Substitutions in a nanobody against a DUF5615 domain-containing protein

The target was a DUF5615 domain-containing protein from Hyphomicrobiales: MKAPAAHLVFLLDASAPESVALALEKAGHKAIRHSNVLADGATDIVVCETALANGAILIAVDKDMKQLTKRFNPDQERFKKLSMIQIACNGVMASKRLEQALSIIEHEWAISRKKAASRLWFEIANHRMTTYR

The starting nanobody, numbered sequentially like the target, was: EVQLVESGGGLVQPGRSLTLSCAASGFTDEVLLMGWYRQAPGKQRELVAAIAEGGTVYADSVKGRFTISRDNAKNSIYLQMNSLRPEDTALYYCARLVWSPRRPSRMVWGQGTQVTVSS

Predicted structure:
């Protein structure tokens, strides 16, 4: 038996600090940096399509859930398949909170692939973590 | 290290078509994404089209006019550019996002091929 597959693919939104990408890679995951593949000012549609083309989960560091939901509104057809990790804490804490959440994210991702809900939206706040489906 | 070589650029009139090609040699790392980027004078380099295992991406300005395709046997990608406009004038780069377990993901770039759309 081969080892369990561990390589999830993440696309980091421009808001995500480099420390988040490094944490993902240390954990054995693939991290695509926004600045490597997209220009500043790339539209949210292009960001979403880039994530989907790579089977990637988009990571944003943003405390404002309302603003993030307006950008990537899951009720809109173009965004309904997009998986998202929202890190709703400051950038200094972002990588540590992500590291704490990784095993849960891996579990929730595996569930999303088996159910009618084909996406994952996961919020990491200072003292809680929330899955939205 | 890997080499990417673009070809097919040139001077064309508005409304005409052009096909860009990019051949790769020497790749050993996993390829996450392959694509075409362009840079016009005084502007940032921008994504034009990309292809990955899960699908394709197009910039809004080229959707419906440009088509990216791949030929794995030739280790090549192509950009079919139809209905060309003066604003498509740019230096076009082939690029690949590569990854290996011991290195961060990174872009590998070709040297570029000029496309000029002018009357």
């Amino acid at each position: 038996m081969k080892a369990p597959a561990a390589h999830l693919v993440f696309l980091l939104d421009a808001s995500a600090p480099e420390s988040v990408a490094l944490a993902l890679e240390k954990a054995g995951h693939k991290a695509i940096r926004h600045s490597n593949v997209l220009a500043d000012g790339a539209t949210d549609i292009v960001v979403c399509e880039t994530a989907l083309a790579n089977g990637a989960i988009l990571i944003a560091v943003d405390k404002d859930m309302k603003q993030l939901t307006k950008r990537f509104n899951p009720d809109q057809e173009r965004f309904k398949k997009l998986s998202m990790i929202q890190i709703a804490c400051n950038g200094v804490m972002a990588s540590k909170r992500l590291e704490q959440a990784l095993s849960i994210i891996e579990h929730e991702w595996a569930i999303s692939r088996k159910k009618a809900a084909s996406r994952l939206w996961f919020e990491i706040a200072n003292h809680r973590m929330t899955t939205y489906r | 290290e890997v080499q990417l070589v673009e070809s097919g650029g040139g001077l064309v009139q508005p409304g005409r078509s052009l096909t860009l090609s990019c051949a790769a040699s020497g790749f050993t790392d996993e390829v996450l994404l392959m694509g075409w980027y362009r840079q016009a004078p005084g502007k940032q380099r921008e994504l034009v089209a990309a292809i990955a295992e899960g699908g394709t991406v197009y910039a809004d300005s080229v959707k419906g006019r440009f088509t990216i395709s791949r030929d794995n046997a030739k280790n090549s990608i192509y950009l079919q550019m139809n209905s060309l406009r003066p604003e498509d004038t740019a230096l076009y780069y082939c690029a690949r996002l590569v990854w290996s377990p011991r290195r961060p993901s990174r872009m590998v770039w070709g040297q570029g091929t000029q496309v000029t759309v002018s009357s």

Every structure and every effect on binding described here was a computed prediction, and none was measured.

1. The short version for Leu32→Glu, in the binder's CDR1: likely much worse binding than the starting nanobody, our initial reference. Leucine had rested against the target's Lys30 and Ile32, and with glutamate no reliable complex emerged. The nearby lysine might have suited an acid, but the hydrophobic contact apparently mattered more.

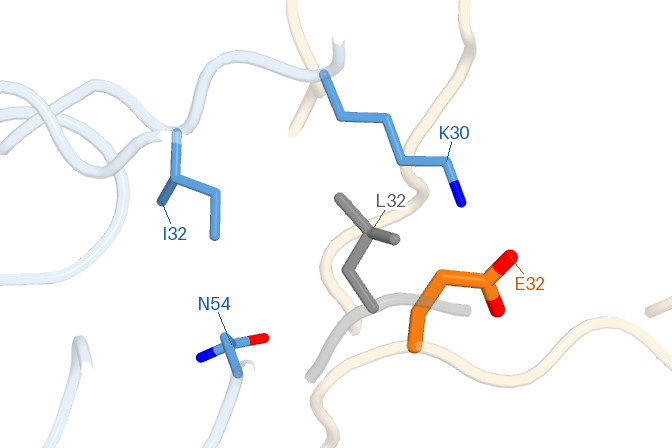
Leu32→Glu overlaid on the reference pose, with the old side chain gray, the new one orange, and target Lys30, Ile32 and Asn54 blue. Only one of the repeated predictions is pictured each time, with dashes for its possible hydrogen bonds; the description keeps to bonds found in a majority of the models.

2. Trp99→Gln, in CDR3, was annotated in the prediction as strongly affinity-reducing. The indole had lain against the target's His7 and Lys30, and without it the binder could not be placed with confidence. A small, flexible amide probably could not replace that broad surface.

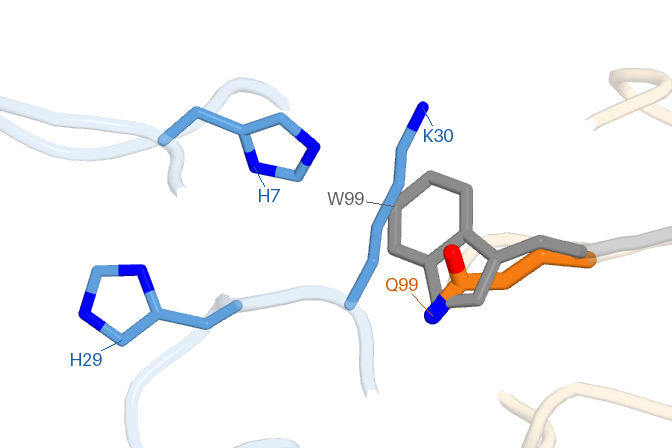
Trp99→Gln beside target His7, His29 and Lys30.

3. On this prediction, Val57→Ile in CDR2 would make binding much weaker. Valine had sat against Glu49 on a target helix, whereas isoleucine left the binding mode uncertain. The difference was just one methylene, which suggested a tight fit.

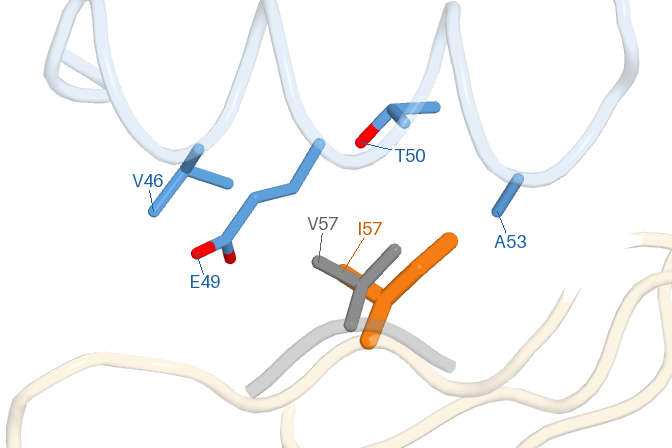
Val57→Ile with target Val46, Glu49, Thr50 and Ala53.

4. After Gly54→Glu and Gly55→Glu, both in CDR2, modelled binding deteriorated sharply. The binder's Gly54 had shared a backbone hydrogen bond with target Ala53, which its Gly55 only grazed. No convincing complex remained. Two adjacent acids may have strained this loop, though neither could be blamed individually.

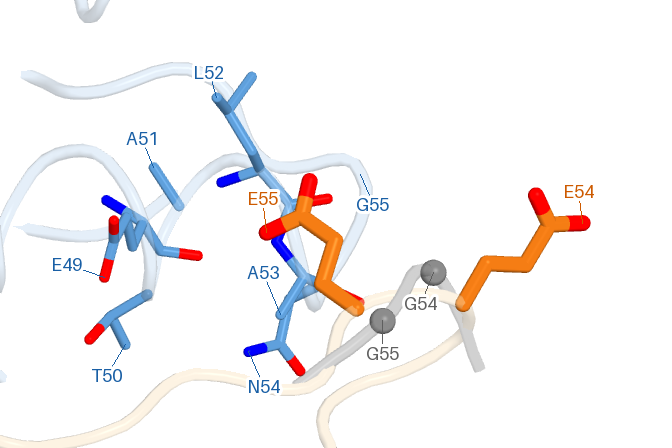
Gly54→Glu and Gly55→Glu overlaid on the reference pose, along target residues Glu49 to Gly55.

5. The computed binding call for Ala52→Asn in CDR2 with Met107→Gln in CDR3 was a large loss. Alanine had nestled against target Ala53 and Asn54, and methionine against target Asn36. With polar amides at both positions, the binder had no dependable placement, and the two effects could not be separated.

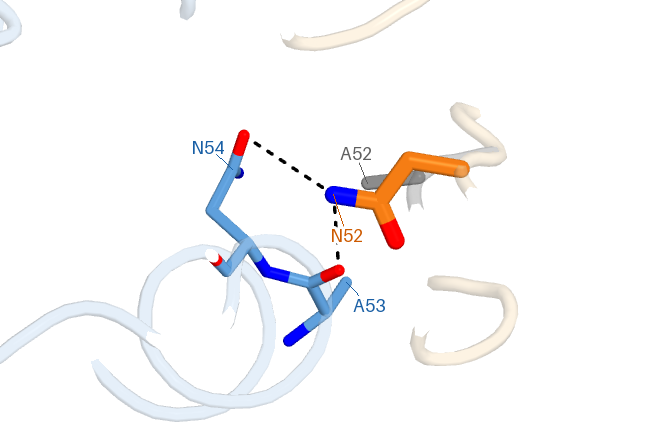
Ala52→Asn next to target Ala53 and Asn54.

6. Met107→Ser on its own: a much worse binder, by prediction. Where methionine had leaned on target Asn36, there was now no trustworthy interface to inspect. Serine was probably too short and polar to supply the same packing.

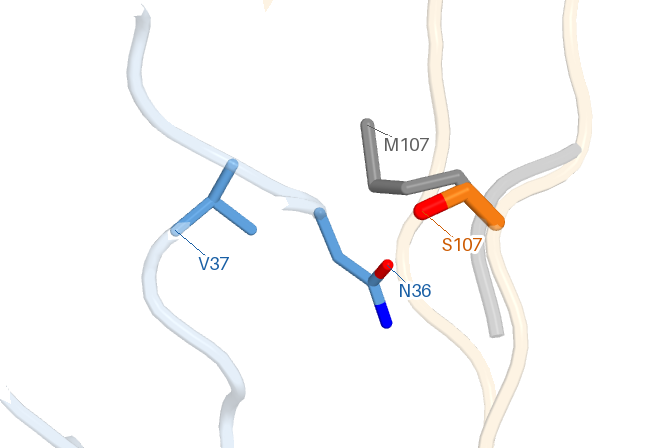
Met107→Ser overlaid on the reference pose, near target Asn36 and Val37.

7. The short version for Thr56→Phe, in CDR2: likely worse binding. Both side chains only brushed target Ala53, so the ring found no surface to cover. Elsewhere, the binder's Gln44 gained packing against target Asp40. These contacts did not explain the decline.

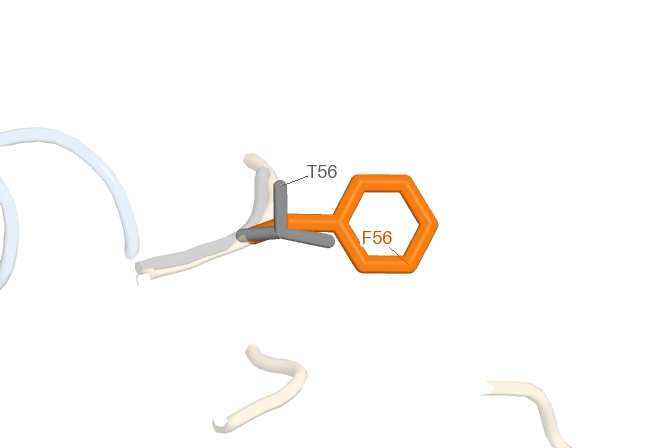
Thr56→Phe, with no target residue near enough to draw.

8. The computed annotation for Leu33→Gln, in CDR1, was affinity-enhancing. Leucine had scarcely reached target Thr50 and Asn54, while glutamine formed a hydrogen bond to Asn54. An amide seemed the better match for these polar neighbours. This design became the reference, and Gln33 was carried forward.

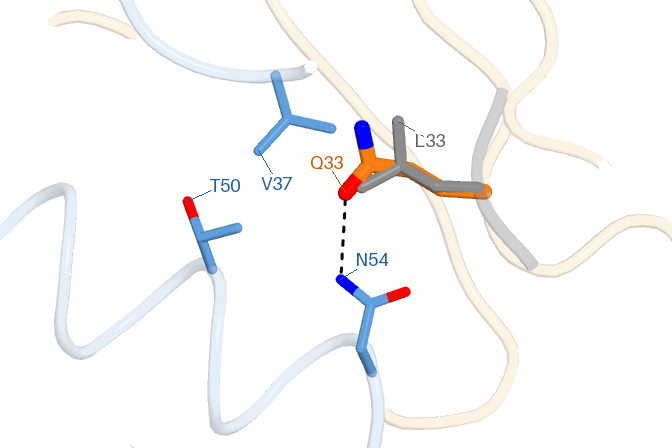
Leu33→Gln among target Val37, Thr50 and Asn54.

9. As predicted here, Gly54→Ile together with Leu97→Val in CDR3 would make binding weaker. Ile54 kept the backbone hydrogen bond to target Ala53 and added packing against the target's Ala53 and Gly55. The binder's Gln33, Gly55 and Val57 also gained contacts, with target Val37, Ala53 and Thr50 respectively. However, Leu97 had spanned target Ile32 and Val37, and the shorter valine reached only Val37. That loss may have outweighed the gains, although neither substitution was tested alone.

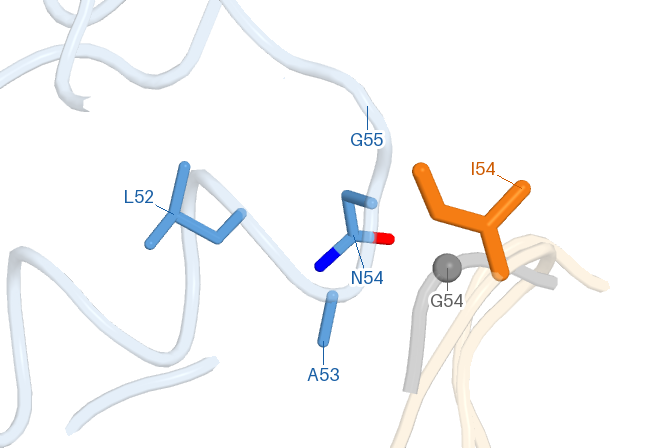
Gly54→Ile with target Leu52, Ala53, Asn54 and Gly55.

10. After Ala52→Ile and Gly54→Trp, expected binding fell steeply. The small original residues had fitted closely against target Ala53, with Ala52 also meeting Asn54. Their replacements gave no credible complex, perhaps because their combined bulk held CDR2 away from the helix.

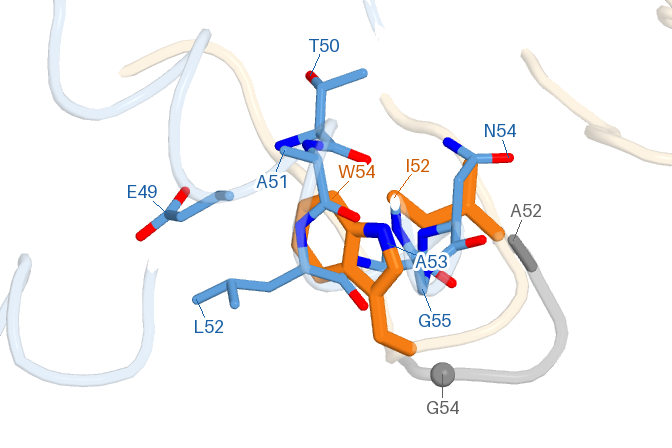
Ala52→Ile and Gly54→Trp overlaid on the reference pose, along target residues Glu49 to Ala56.

11. For the binder's Gly55→Lys, the predicted binding call was a large loss. Glycine had only skimmed target Ala53, yet lysine left the binder's position unresolved. So light a contact hardly explained this, and the loop may have needed glycine's backbone freedom.

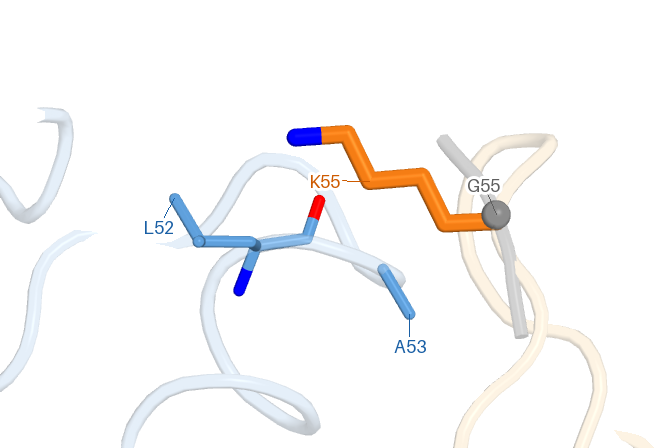
Gly55→Lys overlaid on the reference pose, beside target Leu52 and Ala53.

12. Ala52→Gly: a better predicted binder. Removing the methyl group reduced packing against target Ala53 and Asn54 to a faint touch on Ala53. In return, the binder's Glu53 gained a backbone-to-backbone hydrogen bond with target Ala53, and its Val57 reached target Thr50. Glycine seemingly let CDR2 settle against the helix. Gly52 joined Gln33 in the new reference.

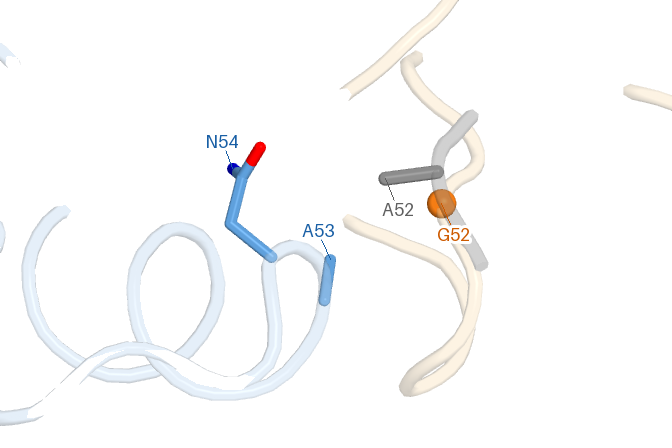
Ala52→Gly facing target Ala53 and Asn54.

13. In short, Val57→Thr meant likely much worse binding. Valine had been pressed against target Glu49 and Thr50, and threonine yielded no reliable arrangement. The two have nearly the same shape, so the hydroxyl was the probable cause. Taken with isoleucine, this suggested that both size and hydrophobicity mattered.

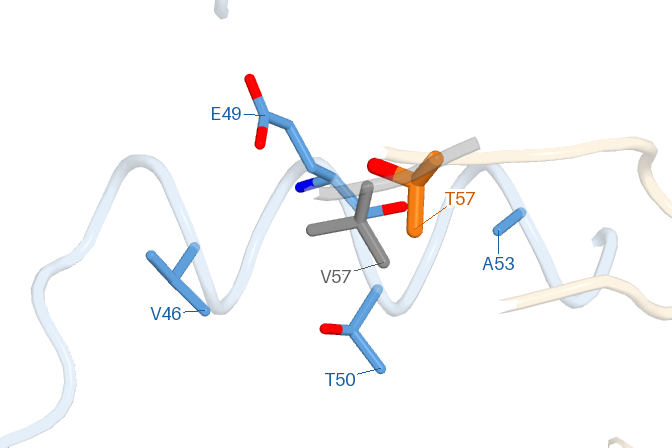
Val57→Thr with target Val46, Glu49, Thr50 and Ala53.

14. The pair Thr56→Tyr and Leu97→His was computed to be strongly affinity-reducing. Threonine had made only glancing contact with target Glu49 and Ala53, while leucine had covered target Ile32 and Val37. The new complex was too uncertain to read. A polar imidazole may have suited that hydrophobic patch poorly, but an aromatic residue at binder position 56 had also been unfavourable before.

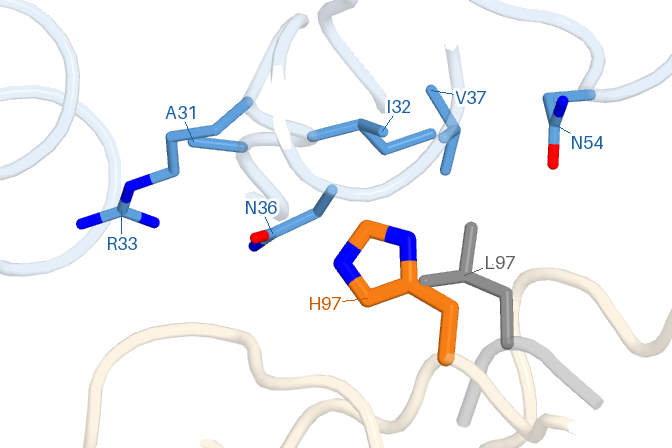
Leu97→His amid target residues including Ile32, Asn36, Val37 and Asn54.

15. On this prediction, Trp99→Tyr would weaken binding. Tyrosine held on to target Lys30 but lost tryptophan's contact with His7. A single ring preserved a complex where glutamine had not, though it apparently took the larger indole to cover both partners.

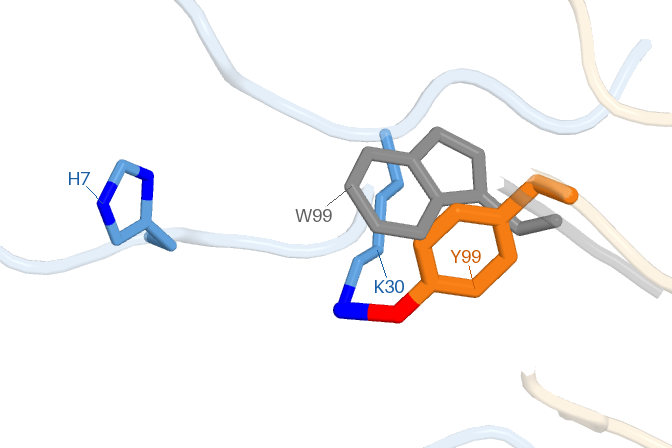
Trp99→Tyr beside target His7 and Lys30.

16. After Pro101→Ser and Ser105→Val, both in CDR3, modelled binding improved. Position 101 had no persistent target contact before or after. Ser105 had hydrogen-bonded to the backbone of target Ala31 and, through its own backbone, to Asn36. Valine traded those bonds for packing against the target strand at Lys30, Ala31 and Ile32, and the binder's Met107 gained contact with target Val37. The added hydrophobic contact was a plausible cause, but a contribution from Ser101 could not be excluded. Both substitutions entered the reference.

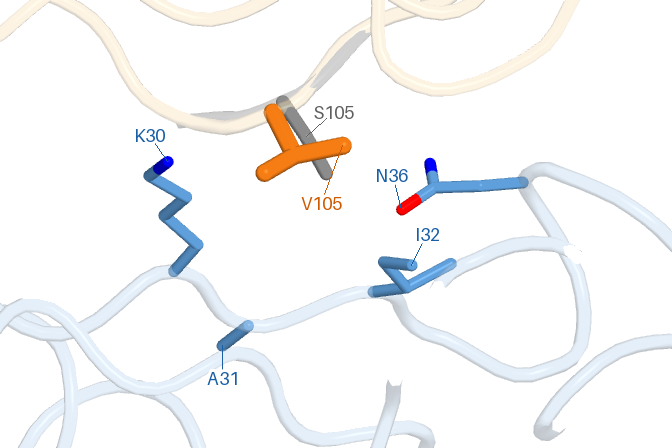
Ser105→Val with target Lys30, Ala31, Ile32 and Asn36.

17. The computed binding call for Thr56→Glu was essentially no change. Threonine had lightly touched target Glu49 and Ala53, and glutamate grazed only Ala53, while the binder's Val57 lost contact with target Val46. The charge was probably tolerated because it lay at the edge of the interface. The reference kept threonine.

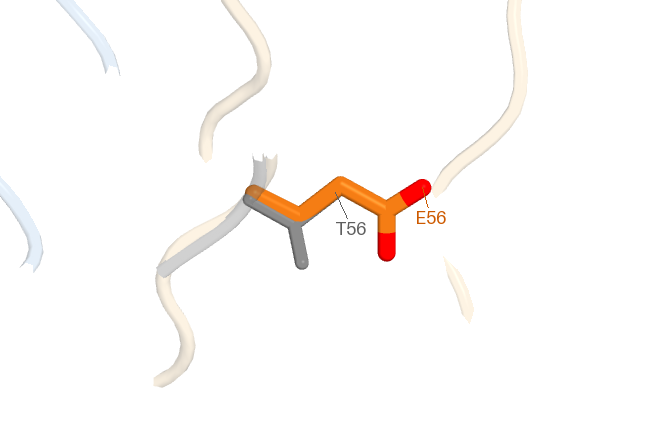
Thr56→Glu, with no target residue close enough to show.

18. Leu32→Lys: a far worse binder in the prediction. Leucine's packing against target Lys30 and Ile32 vanished, and lysine found no lasting partner. The binder also lost Glu30's salt bridge to target Lys30, Gln44's contact with Ala39 and Val57's with Thr50. Repulsion from Lys30 may have contributed, but since glutamate had also fared badly here, loss of the hydrophobic side chain was the simpler explanation.

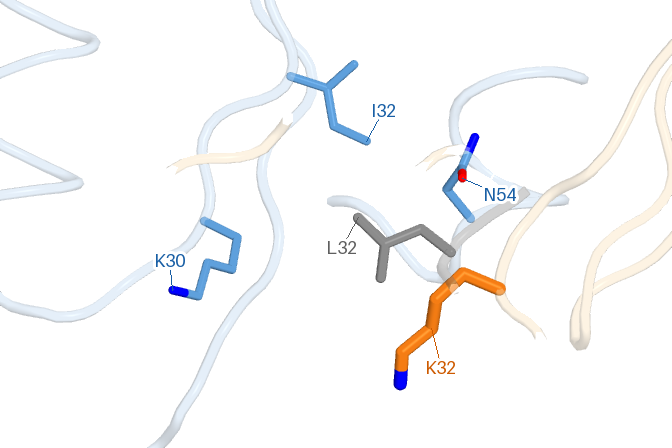
Leu32→Lys near target Lys30, Ile32 and Asn54.

The best overall was design 16, which carried Leu33→Gln, Ala52→Gly, Pro101→Ser and Ser105→Val. It had a confidently modelled interface and was predicted to bind far better than the starting nanobody.

Its sequence was: EVQLVESGGGLVQPGRSLTLSCAASGFTDEVLQMGWYRQAPGKQRELVAAIGEGGTVYADSVKGRFTISRDNAKNSIYLQMNSLRPEDTALYYCARLVWSSRRPVRMVWGQGTQVTVSS

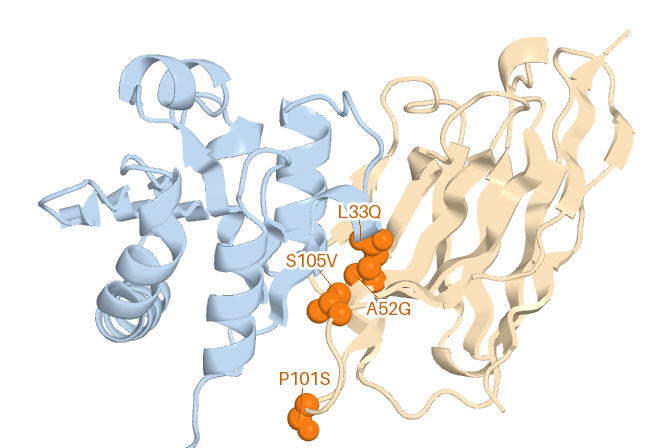
The whole final complex, with the target pale blue, the binder pale orange and the side chains that differ from the start as orange spheres.

So what did this target want? Around its Lys30, Ile32 and Val37, the predictions favoured hydrophobic cover from the binder's Leu32, Leu97, Val105 and Met107, with the large ring of Trp99 spanning target His7 and Lys30. Along the target helix from Val46 to Asn54, they favoured a hydrogen-bonding amide at binder position 33, valine at 57, and a compact CDR2 with glycines at 52 and 55. This arrangement had the backbones of binder Glu53 and Gly54 bonded to target Ala53.

Several untested binder positions completed the modelled interface. Glu30 and Lys63 formed salt bridges with target Lys30 and Glu49, while framework Tyr37, Gln44, Leu47 and Asp60 met target Val37, Asp40, Leu38 and Thr43, respectively.

In the binder, the predictions argued against either charge at 32, smaller side chains at 99, serine at 107, lysine at 55, an aromatic ring at 56, and even a little extra size or polarity at 57. Larger residues at 52 and 54, and shorter or more polar ones at 97, also looked unfavourable, though that evidence came only from paired substitutions.